Designing a nanobody against a Mycolicibacterium leucine-rich repeat domain

The target was a leucine-rich repeat domain-containing protein from Mycolicibacterium, and the sequence used may be just one domain of it.

Target sequence: MEREITDLEFLRFFPKLKRFTCDMFYLKSLDGLRHLDACTELRIYKSPTRMSVQVVGELDKLEYLMLDGQTRDLSALESLPNLTTLSLGSARKLPGLDFLPRSLRSFTMNLGSITDISAIADTALETLAFFKVSGLADLSPISHLTSLRALRLHHLKEVANLPDMSALTQLTELVIDDLKKLSDTRPVLTAPNLTELAVTNLANIDPQAWEATWKTWIAQGRRPFWDQ

The site ran across the strands of the repeats and into neighboring loops, mixing charged side chains with small polar residues and hydrophobic patches. The binder was a 123-residue nanobody with three binding loops, CDR1, CDR2 and CDR3.

Starting nanobody: QVKLEESGGGSVQAGGSLRLSCAASGHILRYYDMGWFRQVPGKEREGVARILRFNDFRWYADSVRDRFTISQDNAKNTVYLQMNSLKLEDTAIYYCTLGNSYDLEDFDEPDVWGQGTQVTVSS

The predicted pose of the binder on its target:
Amino acid sequence: MEREITDLEFLRFFPKLKRFTCDMFYLKSLDGLRHLDACTELRIYKSPTRMSVQVVGELDKLEYLMLDGQTRDLSALESLPNLTTLSLGSARKLPGLDFLPRSLRSFTMNLGSITDISAIADTALETLAFFKVSGLADLSPISHLTSLRALRLHHLKEVANLPDMSALTQLTELVIDDLKKLSDTRPVLTAPNLTELAVTNLANIDPQAWEATWKTWIAQGRRPFWDQ
Amino acid sequence: QVKLEESGGGSVQAGGSLRLSCAASGHILRYYDMGWFRQVPGKEREGVARILRFNDFRWYADSVRDRFTISQDNAKNTVYLQMNSLKLEDTAIYYCTLGNSYDLEDFDEPDVWGQGTQVTVSS
């Protein structure tokens, strides 16, 4: 006799669990997560069932959250007092990022789609990463992230322009990978304290802009950067 | 130039736990990330877990997601692998690795490999 796990109410027997990974194909509800009184790390992998994440907002000690494919009731995350790290996987057609809590310091989005990231401008993010995110073209809200220390931009088919980084005085690390519409890398020079730069797999770069970027970068006494 | 030094391997009964450590020495570019691969005898090396240094993003092979936990101490250039509920199938040489991560949900070929540490799980 085979038994399928369809809810998380068994967690009532494990209230001191600090870390939980949810990767259950037949799961119908996340509500049993409320039993995790001590949880600081939660990882919810994709399930065929579209489930509400409303209960996640009750996990007051949560510091690290990974959500793969679950987007119902994301507004519950806004009030989380200790969440510092959020990763969203395969979050399709997100209308925006207004659900990001004030405590957040690291945000990663992998796959899925969004066009409007303006809400990040009100955050104190220290790290930001976008990997294979459809529809994202306007990176100008990044210009307001004065706490940003590291930025990674990977496989963003619609990005044609890098943001102005002149206010990003804490930014020391930048990775730009496979931005097919990007032709001008000179905006990286606006980041006053950038020390680690990787620029790879750029198909449409203007050779004169690339040369000007490289020569200016070296003339500023910065480390040579890797290029594809 | 960069050297990876694993420790913590050994023998344990099924259901037991082990913790692996890996310290990196030398210059490490901040956008390089640490991880773990393993090689079961007679098979190709396969990814186990990885962690992005800059934001603590963690990814695991399907077979270990609920049992293994990767963590890091960036001040010491050290990564850890906590292995719980060990199974006979987890018997392998475990390698600490260093490399770039250009796809979050795949185990890209690493640039640097440690010497490896044996983990043996017995019934």
């Amino acid at each position: 006799m085979e038994r399928e796990i369809t809810d998380l109410e068994f967690l009532r027997f494990f209230p001191k669990l600090k870390r939980f990974t949810c990767d259950m194909f037949y799961l119908k509800s996340l509500d049993g997560l409320r039993h995790l009184d001590a949880c600081t790390e939660l990882r919810i992998y994709k399930s065929p069932t579209r489930m509400s994440v409303q209960v996640v907002g009750e996990l007051d000690k949560l510091e690290y959250l990974m959500l793969d494919g679950q987007t119902r009731d994301l507004s519950a995350l806004e009030s989380l007092p200790n969440l510092t790290t959020l990763s969203l996987g395969s979050a399709r057609k997100l209308p925006g990022l207004d659900f990001l809590p004030r405590s957040l310091r690291s945000f990663t989005m992998n796959l899925g789609s969004i066009t409007d990231i303006s809400a990040i401008a009100d955050t104190a993010l220290e790290t930001l990463a976008f990997f294979k995110v459809s529809g994202l073209a306007d990176l100008s809200p990044i210009s307001h992230l004065t706490s940003l220390r590291a930025l990674r931009l990977h496989h963003l088919k619609e990005v044609a322009n890098l943001p102005d980084m002149s206010a990003l005085t804490q930014l020391t690390e930048l990775v730009i990978d496979d931005l097919k519409k990007l032709s001008d890398t000179r905006p990286v020079l606006t980041a006053p304290n950038l020390t680690e730069l990787a620029v790879t797999n750029l198909a449409n770069i203007d050779p004169q802009a690339w040369e000007a970027t490289w020569k200016t970068w070296i003339a500023q006494g910065r480390r040579p950067f890797w290029d594809q | 130039q960069v050297k990876l030094e694993e420790s913590g391997g050994g023998s344990v009964q099924a259901g037991g736990s082990l913790r692996l450590s890996c310290a990196a020495s030398g210059h490490i570019l901040r956008y390089y990330d640490m991880g773990w691969f393993r090689q079961v005898p007679g098979k190709e090396r396969e990814g186990v877990a990885r962690i992005l240094r800059f934001n603590d993003f963690r990814w695991y092979a399907d077979s270990v997601r609920d049992r293994f936990t990767i963590s890091q101490d960036n001040a010491k250039n050290t990564v850890y692998l906590q292995m719980n509920s060990l199974k006979l199938e987890d018997t392998a040489i475990y390698y600490c690795t260093l490399g770039n991560s250009y796809d979050l949900e795949d185990f890209d070929e690493p640039d640097v490999w440690g010497q490896g540490t044996q983990v043996t799980v017995s019934s």

Residues are numbered sequentially along each chain, not by an antibody scheme. None of these nanobodies was made or assayed, so all structures and outcomes are computed predictions. A script chose the changes, all on the nanobody, and each variant was built from and compared with the best design so far, called the working design.

1. D103L+E105L replaced two CDR3 acids with leucine. D103 had formed a salt bridge with the target's K132, while E105 had hydrogen-bonded to the target's N110 and sat near its like-charged D68. Predicted binding was greatly reduced, and no reliable pose emerged. Leucine can make neither polar interaction, which probably outweighed any relief from charge repulsion.

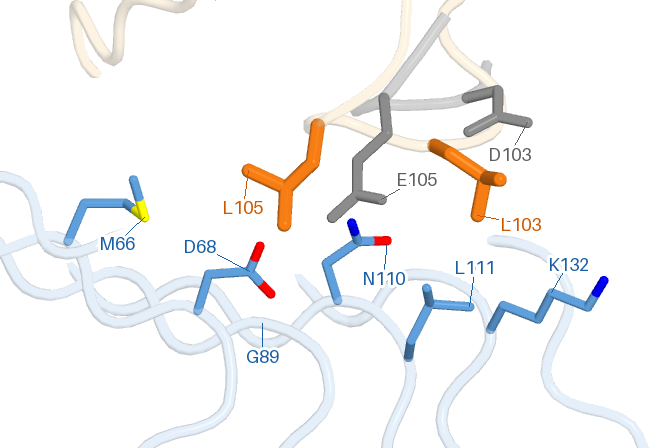
D103L+E105L near the target's D68, N110 and K132, with old side chains in gray, new ones in orange and target residues in blue. These views use one predicted model apiece and draw its polar contacts as dashes; only those that persist from model to model count as bonds in the text.

2. Y31W+F54S changed two aromatics. In CDR1, Y31 had rested against the target's V175 and A198 and made a backbone hydrogen bond to R152. In CDR2, F54 had lain over the target's T127, A129, A150 and R152, with a backbone bond to R149. The pair sharply reduced predicted binding and left the placement uncertain. Serine may have left the F54 patch uncovered, or tryptophan may have been too large.

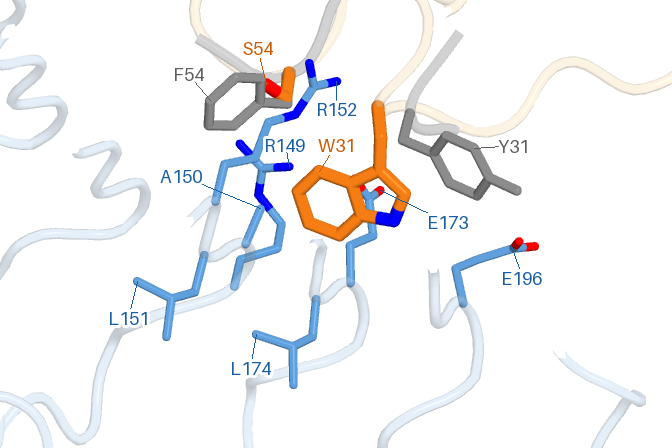
Y31W+F54S overlaid on the earlier pose, near the target's R149, A150 and R152.

3. R30S+N100R removed an arginine from CDR1 and added one to CDR3. R30 had leaned on the target's E173 and E196, forming a salt bridge with E173, while N100 had no lasting contact. Predicted binding improved, and this became the working design. S30 hydrogen-bonded to both glutamates and made backbone bonds to the target's R152 and E196, while R100 formed a salt bridge with its D227. The small serine may have let CDR1 settle closer, though either change could explain the gain.

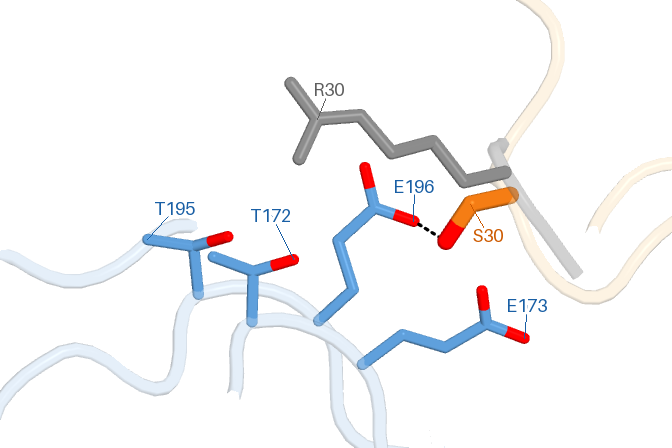
R30S beside the target's E173 and E196.

4. S30K+F54D put charges in place of the serine bonded to the target's E173 and E196 and the ring covering its A129 and A150. The result was a large reduction in predicted binding, with no dependable pose. Lysine might have complemented the glutamates, but aspartate was probably a poor substitute for a ring lying on methyl groups.

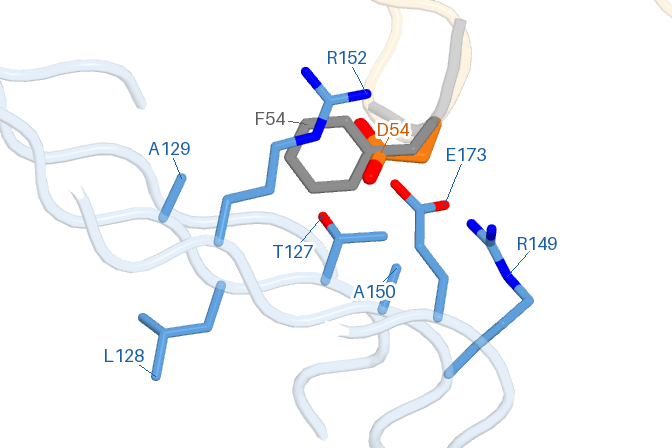
F54D overlaid on the earlier pose, near the target's T127, A129, A150 and R152.

5. D56E+L104N lengthened a CDR2 acid that had only grazed the target's Y64, and replaced the CDR3 leucine nestled against its N110 and F131. Predicted binding was heavily reduced, and the model could not place the nanobody with confidence. Losing hydrophobic contact with F131 seemed the likelier cause, since D56 had contributed so little.

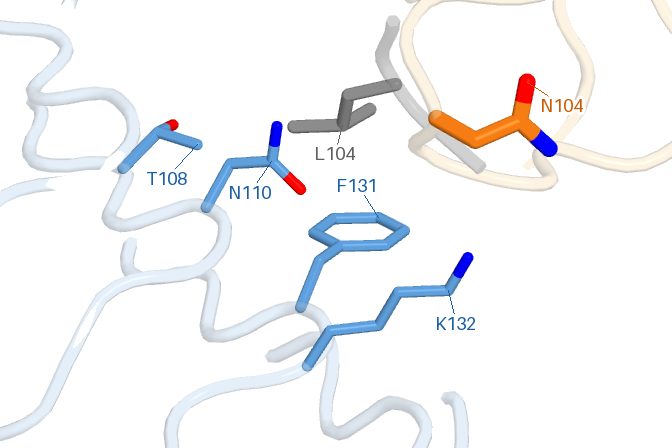
L104N overlaid on the earlier pose, beside the target's N110 and F131.

6. Y31N+F54D made two aromatic positions small and polar. Y31 had been touching the target's V175, A198 and F225, and F54 still covered the patch around its A129 and A150. With both rings gone, predicted binding was greatly reduced and no convincing pose remained. Much of the nonpolar contact had presumably gone with them.

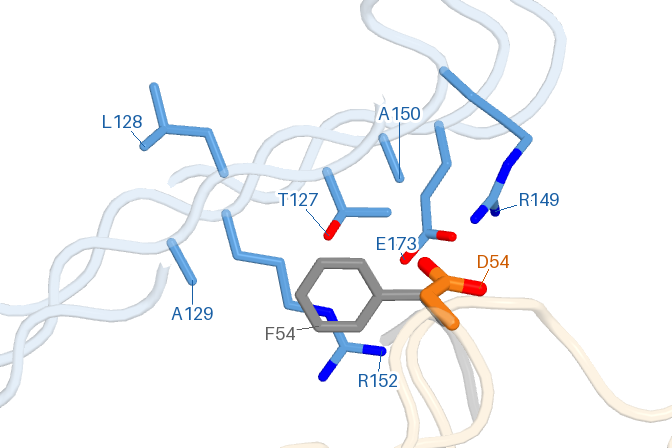
F54D overlaid on the earlier pose, with the target's A129, R149, A150 and R152.

7. Y102M+L104D altered CDR3, where Y102 had lain against the target's D177 and made a backbone hydrogen bond to H155, and L104 had met its N110 and F131. This reduced predicted binding severely, leaving the pose unresolved. Methionine could in principle keep a backbone bond, so a charge placed against F131 was the more obvious suspect.

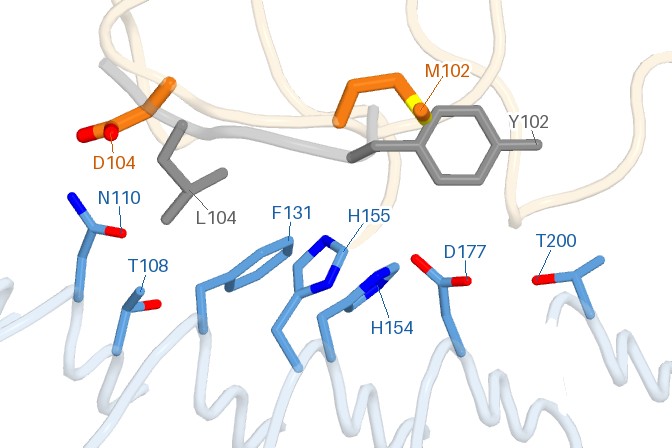
Y102M+L104D overlaid on the earlier pose, near the target's F131, H155 and D177.

8. N55G+P110I removed a CDR2 side chain and a CDR3 proline. N55 had hydrogen-bonded to the target's T108 and touched T127, whereas P110 had no persistent contact. Predicted binding was much reduced, without a trustworthy pose. Glycine offered the threonines no side chain, and replacing proline may have altered the shape of CDR3.

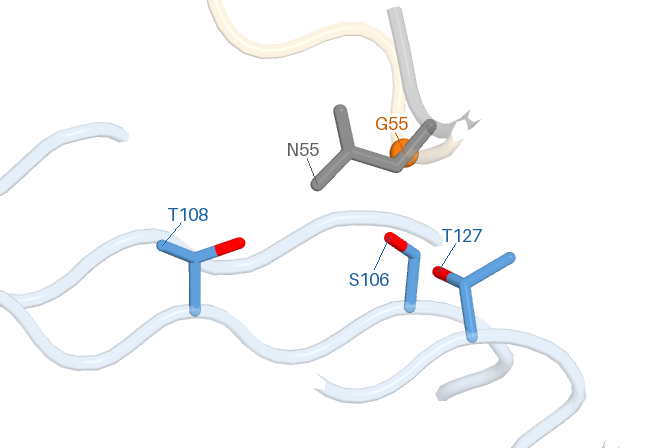
N55G overlaid on the earlier pose, near the target's S106, T108 and T127.

9. S30R+F54W restored the original arginine in place of the serine bonded to the target's E173 and E196, and enlarged the ring over its A150 and R152. A steep reduction in predicted binding followed, and the placement became unreliable. Arginine had been compatible with the starting pose, which suggested that tryptophan fitted poorly, although neither change was tried alone.

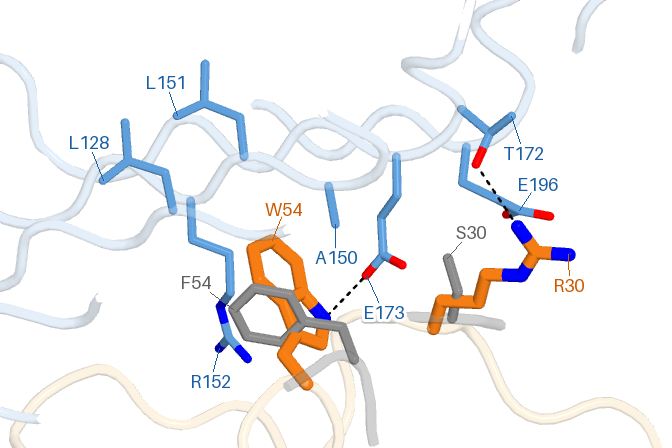
S30R+F54W among the target's A150, R152, E173 and E196.

10. D33G+R58N removed two charges. D33 in CDR1 had formed a salt bridge with the target's R152. R58 in CDR2 had formed one with the target's E41, along with backbone hydrogen bonds to R43 and Y64. Predicted binding was greatly reduced, and no clear pose was found. Leaving R152 without its acidic partner was one plausible cause, but the two changes could not be separated.

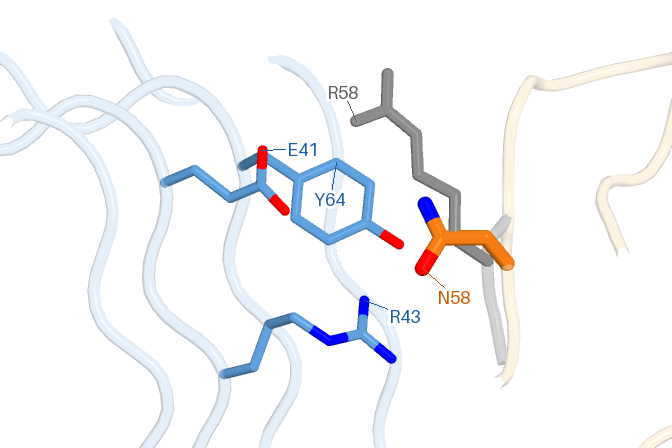
R58N overlaid on the earlier pose, beside the target's E41, R43 and Y64.

11. N55S+E105L replaced the residues hydrogen-bonded to the target's T108 and N110, respectively. Predicted binding was strongly reduced, though the nanobody still had a pose. S55 touched T108 and made a backbone bond to the target's S87, while L105 leaned on its K132. Both original hydrogen bonds were gone, as were those from S30 to the target's E196 and from F54 to its R149, suggesting that the nanobody had shifted.

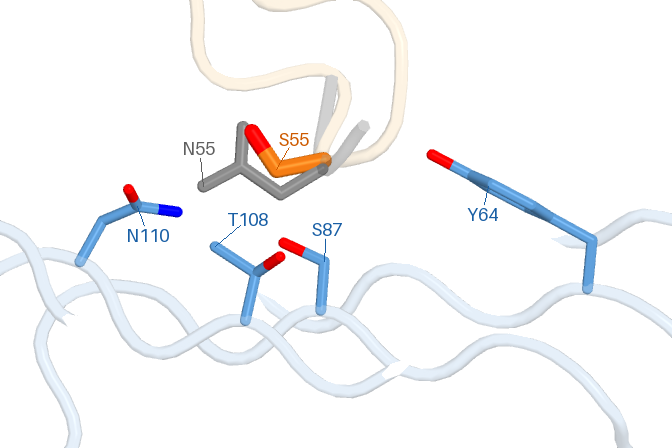
N55S near the target's S87, T108 and N110, with the earlier binder overlaid on the new pose.

12. R58A+Y102T trimmed two large side chains. R58 had paired with the target's E41 and Y102 had rested on its D177, and both had made backbone hydrogen bonds. The pair improved predicted binding and was carried forward as the working design. A58 kept the backbone bonds to the target's R43 and Y64, and T102 kept the one to H155. The contacts did not explain the gain, but they suggested that the main chain mattered more here than either original side chain.

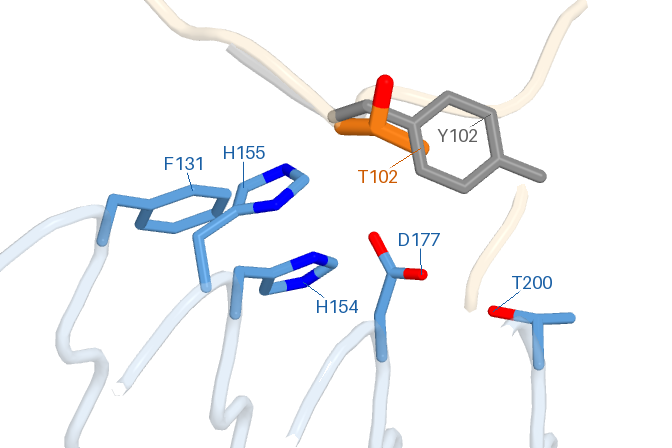
Y102T beside the target's H154, H155 and D177.

13. D33Q+N55Y neutralized the acid paired with the target's R152 and put a ring where asparagine had met its T108 and T127. Predicted binding was reduced by a wide margin, with no credible pose. Glutamine could not preserve the salt bridge, and tyrosine may have crowded the threonines.

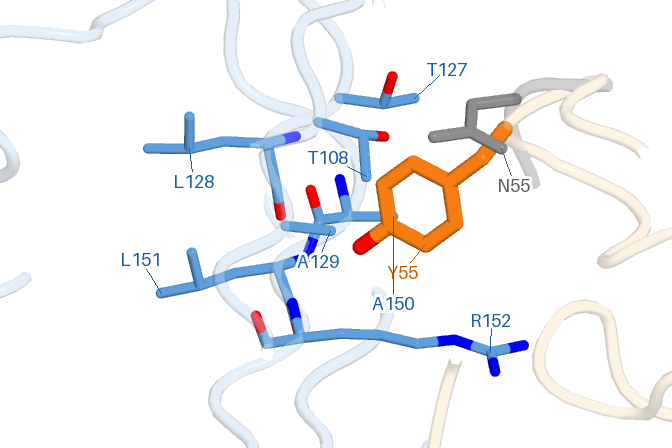
N55Y overlaid on the earlier pose, near the target's T108, T127 and A129.

14. S30R+T102M lengthened the serine bonded to the target's E173 and E196 and the threonine whose backbone held its H155. The variant showed greatly reduced predicted binding and no settled pose. Arginine may have disrupted the serine's hydrogen bonds. Yet the starting design had accommodated large residues at both positions, so size alone was not a full explanation.

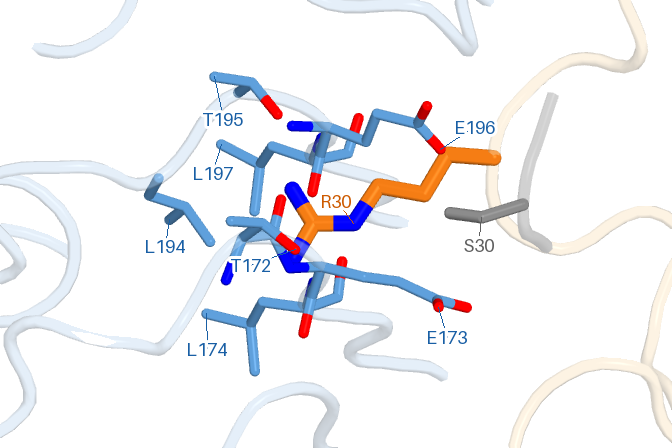
S30R overlaid on the earlier pose, beside the target's E173 and E196.

15. L29E+S30Y changed neighbors in CDR1. L29 had rested against the target's F225, and S30 had bonded to its R152, E173 and E196. Together they reduced predicted binding drastically, and the pose became uncertain. Glutamate probably suited F225 poorly and added negative charge near an acidic patch, while tyrosine was unlikely to reproduce serine's short-range bonds.

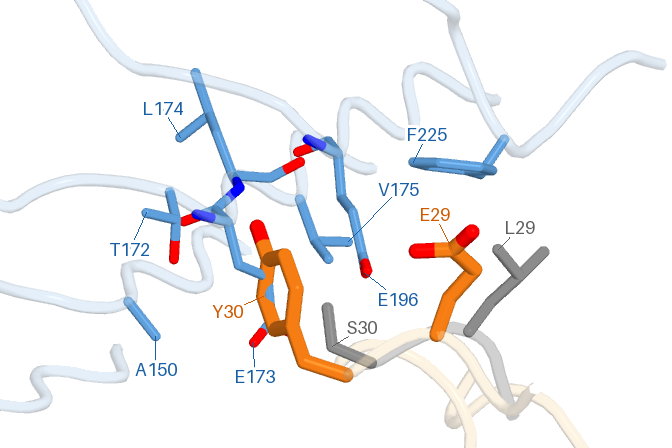
L29E+S30Y overlaid on the earlier pose, near the target's E173, E196 and F225.

16. D33G+L104Y removed the acid paired with the target's R152 and enlarged the leucine against its N110 and F131. Predicted binding was far reduced, and the nanobody could not be placed reliably. As in the other variants that altered D33, the lost salt bridge was a likely contributor, though tyrosine may also have been too bulky.

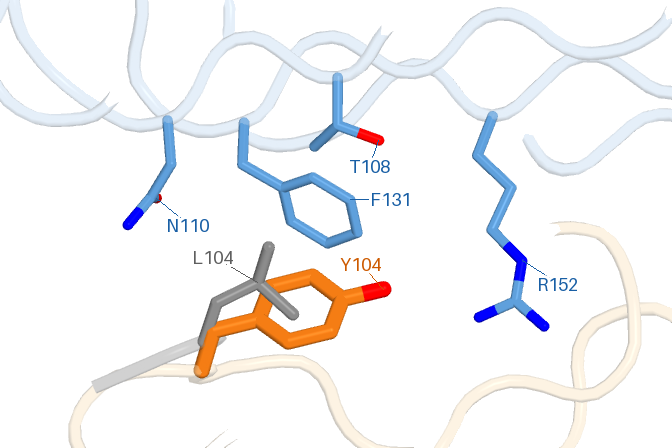
L104Y overlaid on the earlier pose, near the target's N110, F131 and R152.

17. Y32R+E105G replaced a CDR1 tyrosine lying against the target's W226 and the glutamate hydrogen-bonded to its N110. These changes greatly reduced predicted binding and yielded no firm pose. Giving up both an aromatic contact and a hydrogen bond could account for that, and glycine may have loosened CDR3.

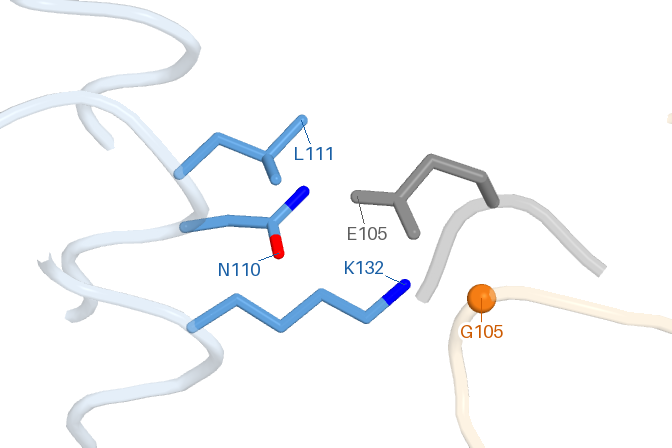
E105G overlaid on the earlier pose, beside the target's N110, L111 and K132.

The best design overall was variant 12, carrying R30S+R58A+N100R+Y102T. Its predicted binding was greatly improved over the start, and its interface was modelled with confidence, although the R100 salt bridge was no longer among its contacts.

Final nanobody: QVKLEESGGGSVQAGGSLRLSCAASGHILSYYDMGWFRQVPGKEREGVARILRFNDFAWYADSVRDRFTISQDNAKNTVYLQMNSLKLEDTAIYYCTLGRSTDLEDFDEPDVWGQGTQVTVSS

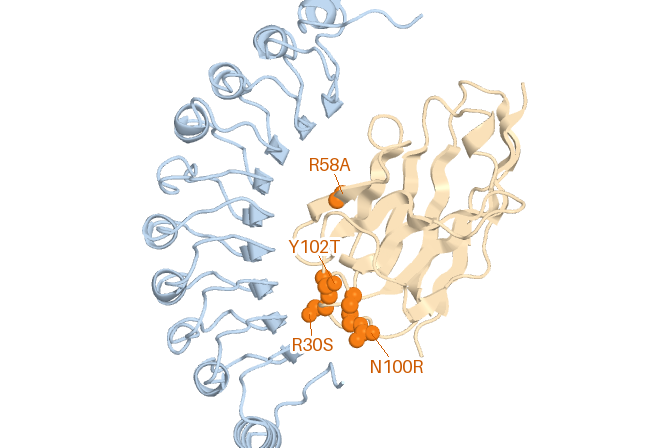
The final complex, with the target in pale blue, the nanobody in pale orange and side chains that differ from the start as orange spheres.

Because changes came in pairs, the preferences at individual positions remain inferences. The predictions favor hydrophobic side chains of the existing sizes: the nanobody's F54 over the target's A129 and A150, L104 against F131, Y31 on V175 and A198, L29 on F225 and Y32 on W226. They also favor keeping polar partners matched, with the nanobody's D33 and D103 opposite the target's R152 and K132, and N55 and E105 bonded to T108 and N110. The nanobody's framework residue R65 also retained its salt bridge to the target's D23.

Small side chains were favored at nanobody position 30, where serine bonded to the target's E173 and E196, and at 58 and 102, where alanine and threonine preserved backbone bonds. The predictions argue against putting polar or larger residues at 31, 54 and 104, removing the acids at 33, 103 and 105, or assuming that the target's glutamates call for a long positive side chain at 30.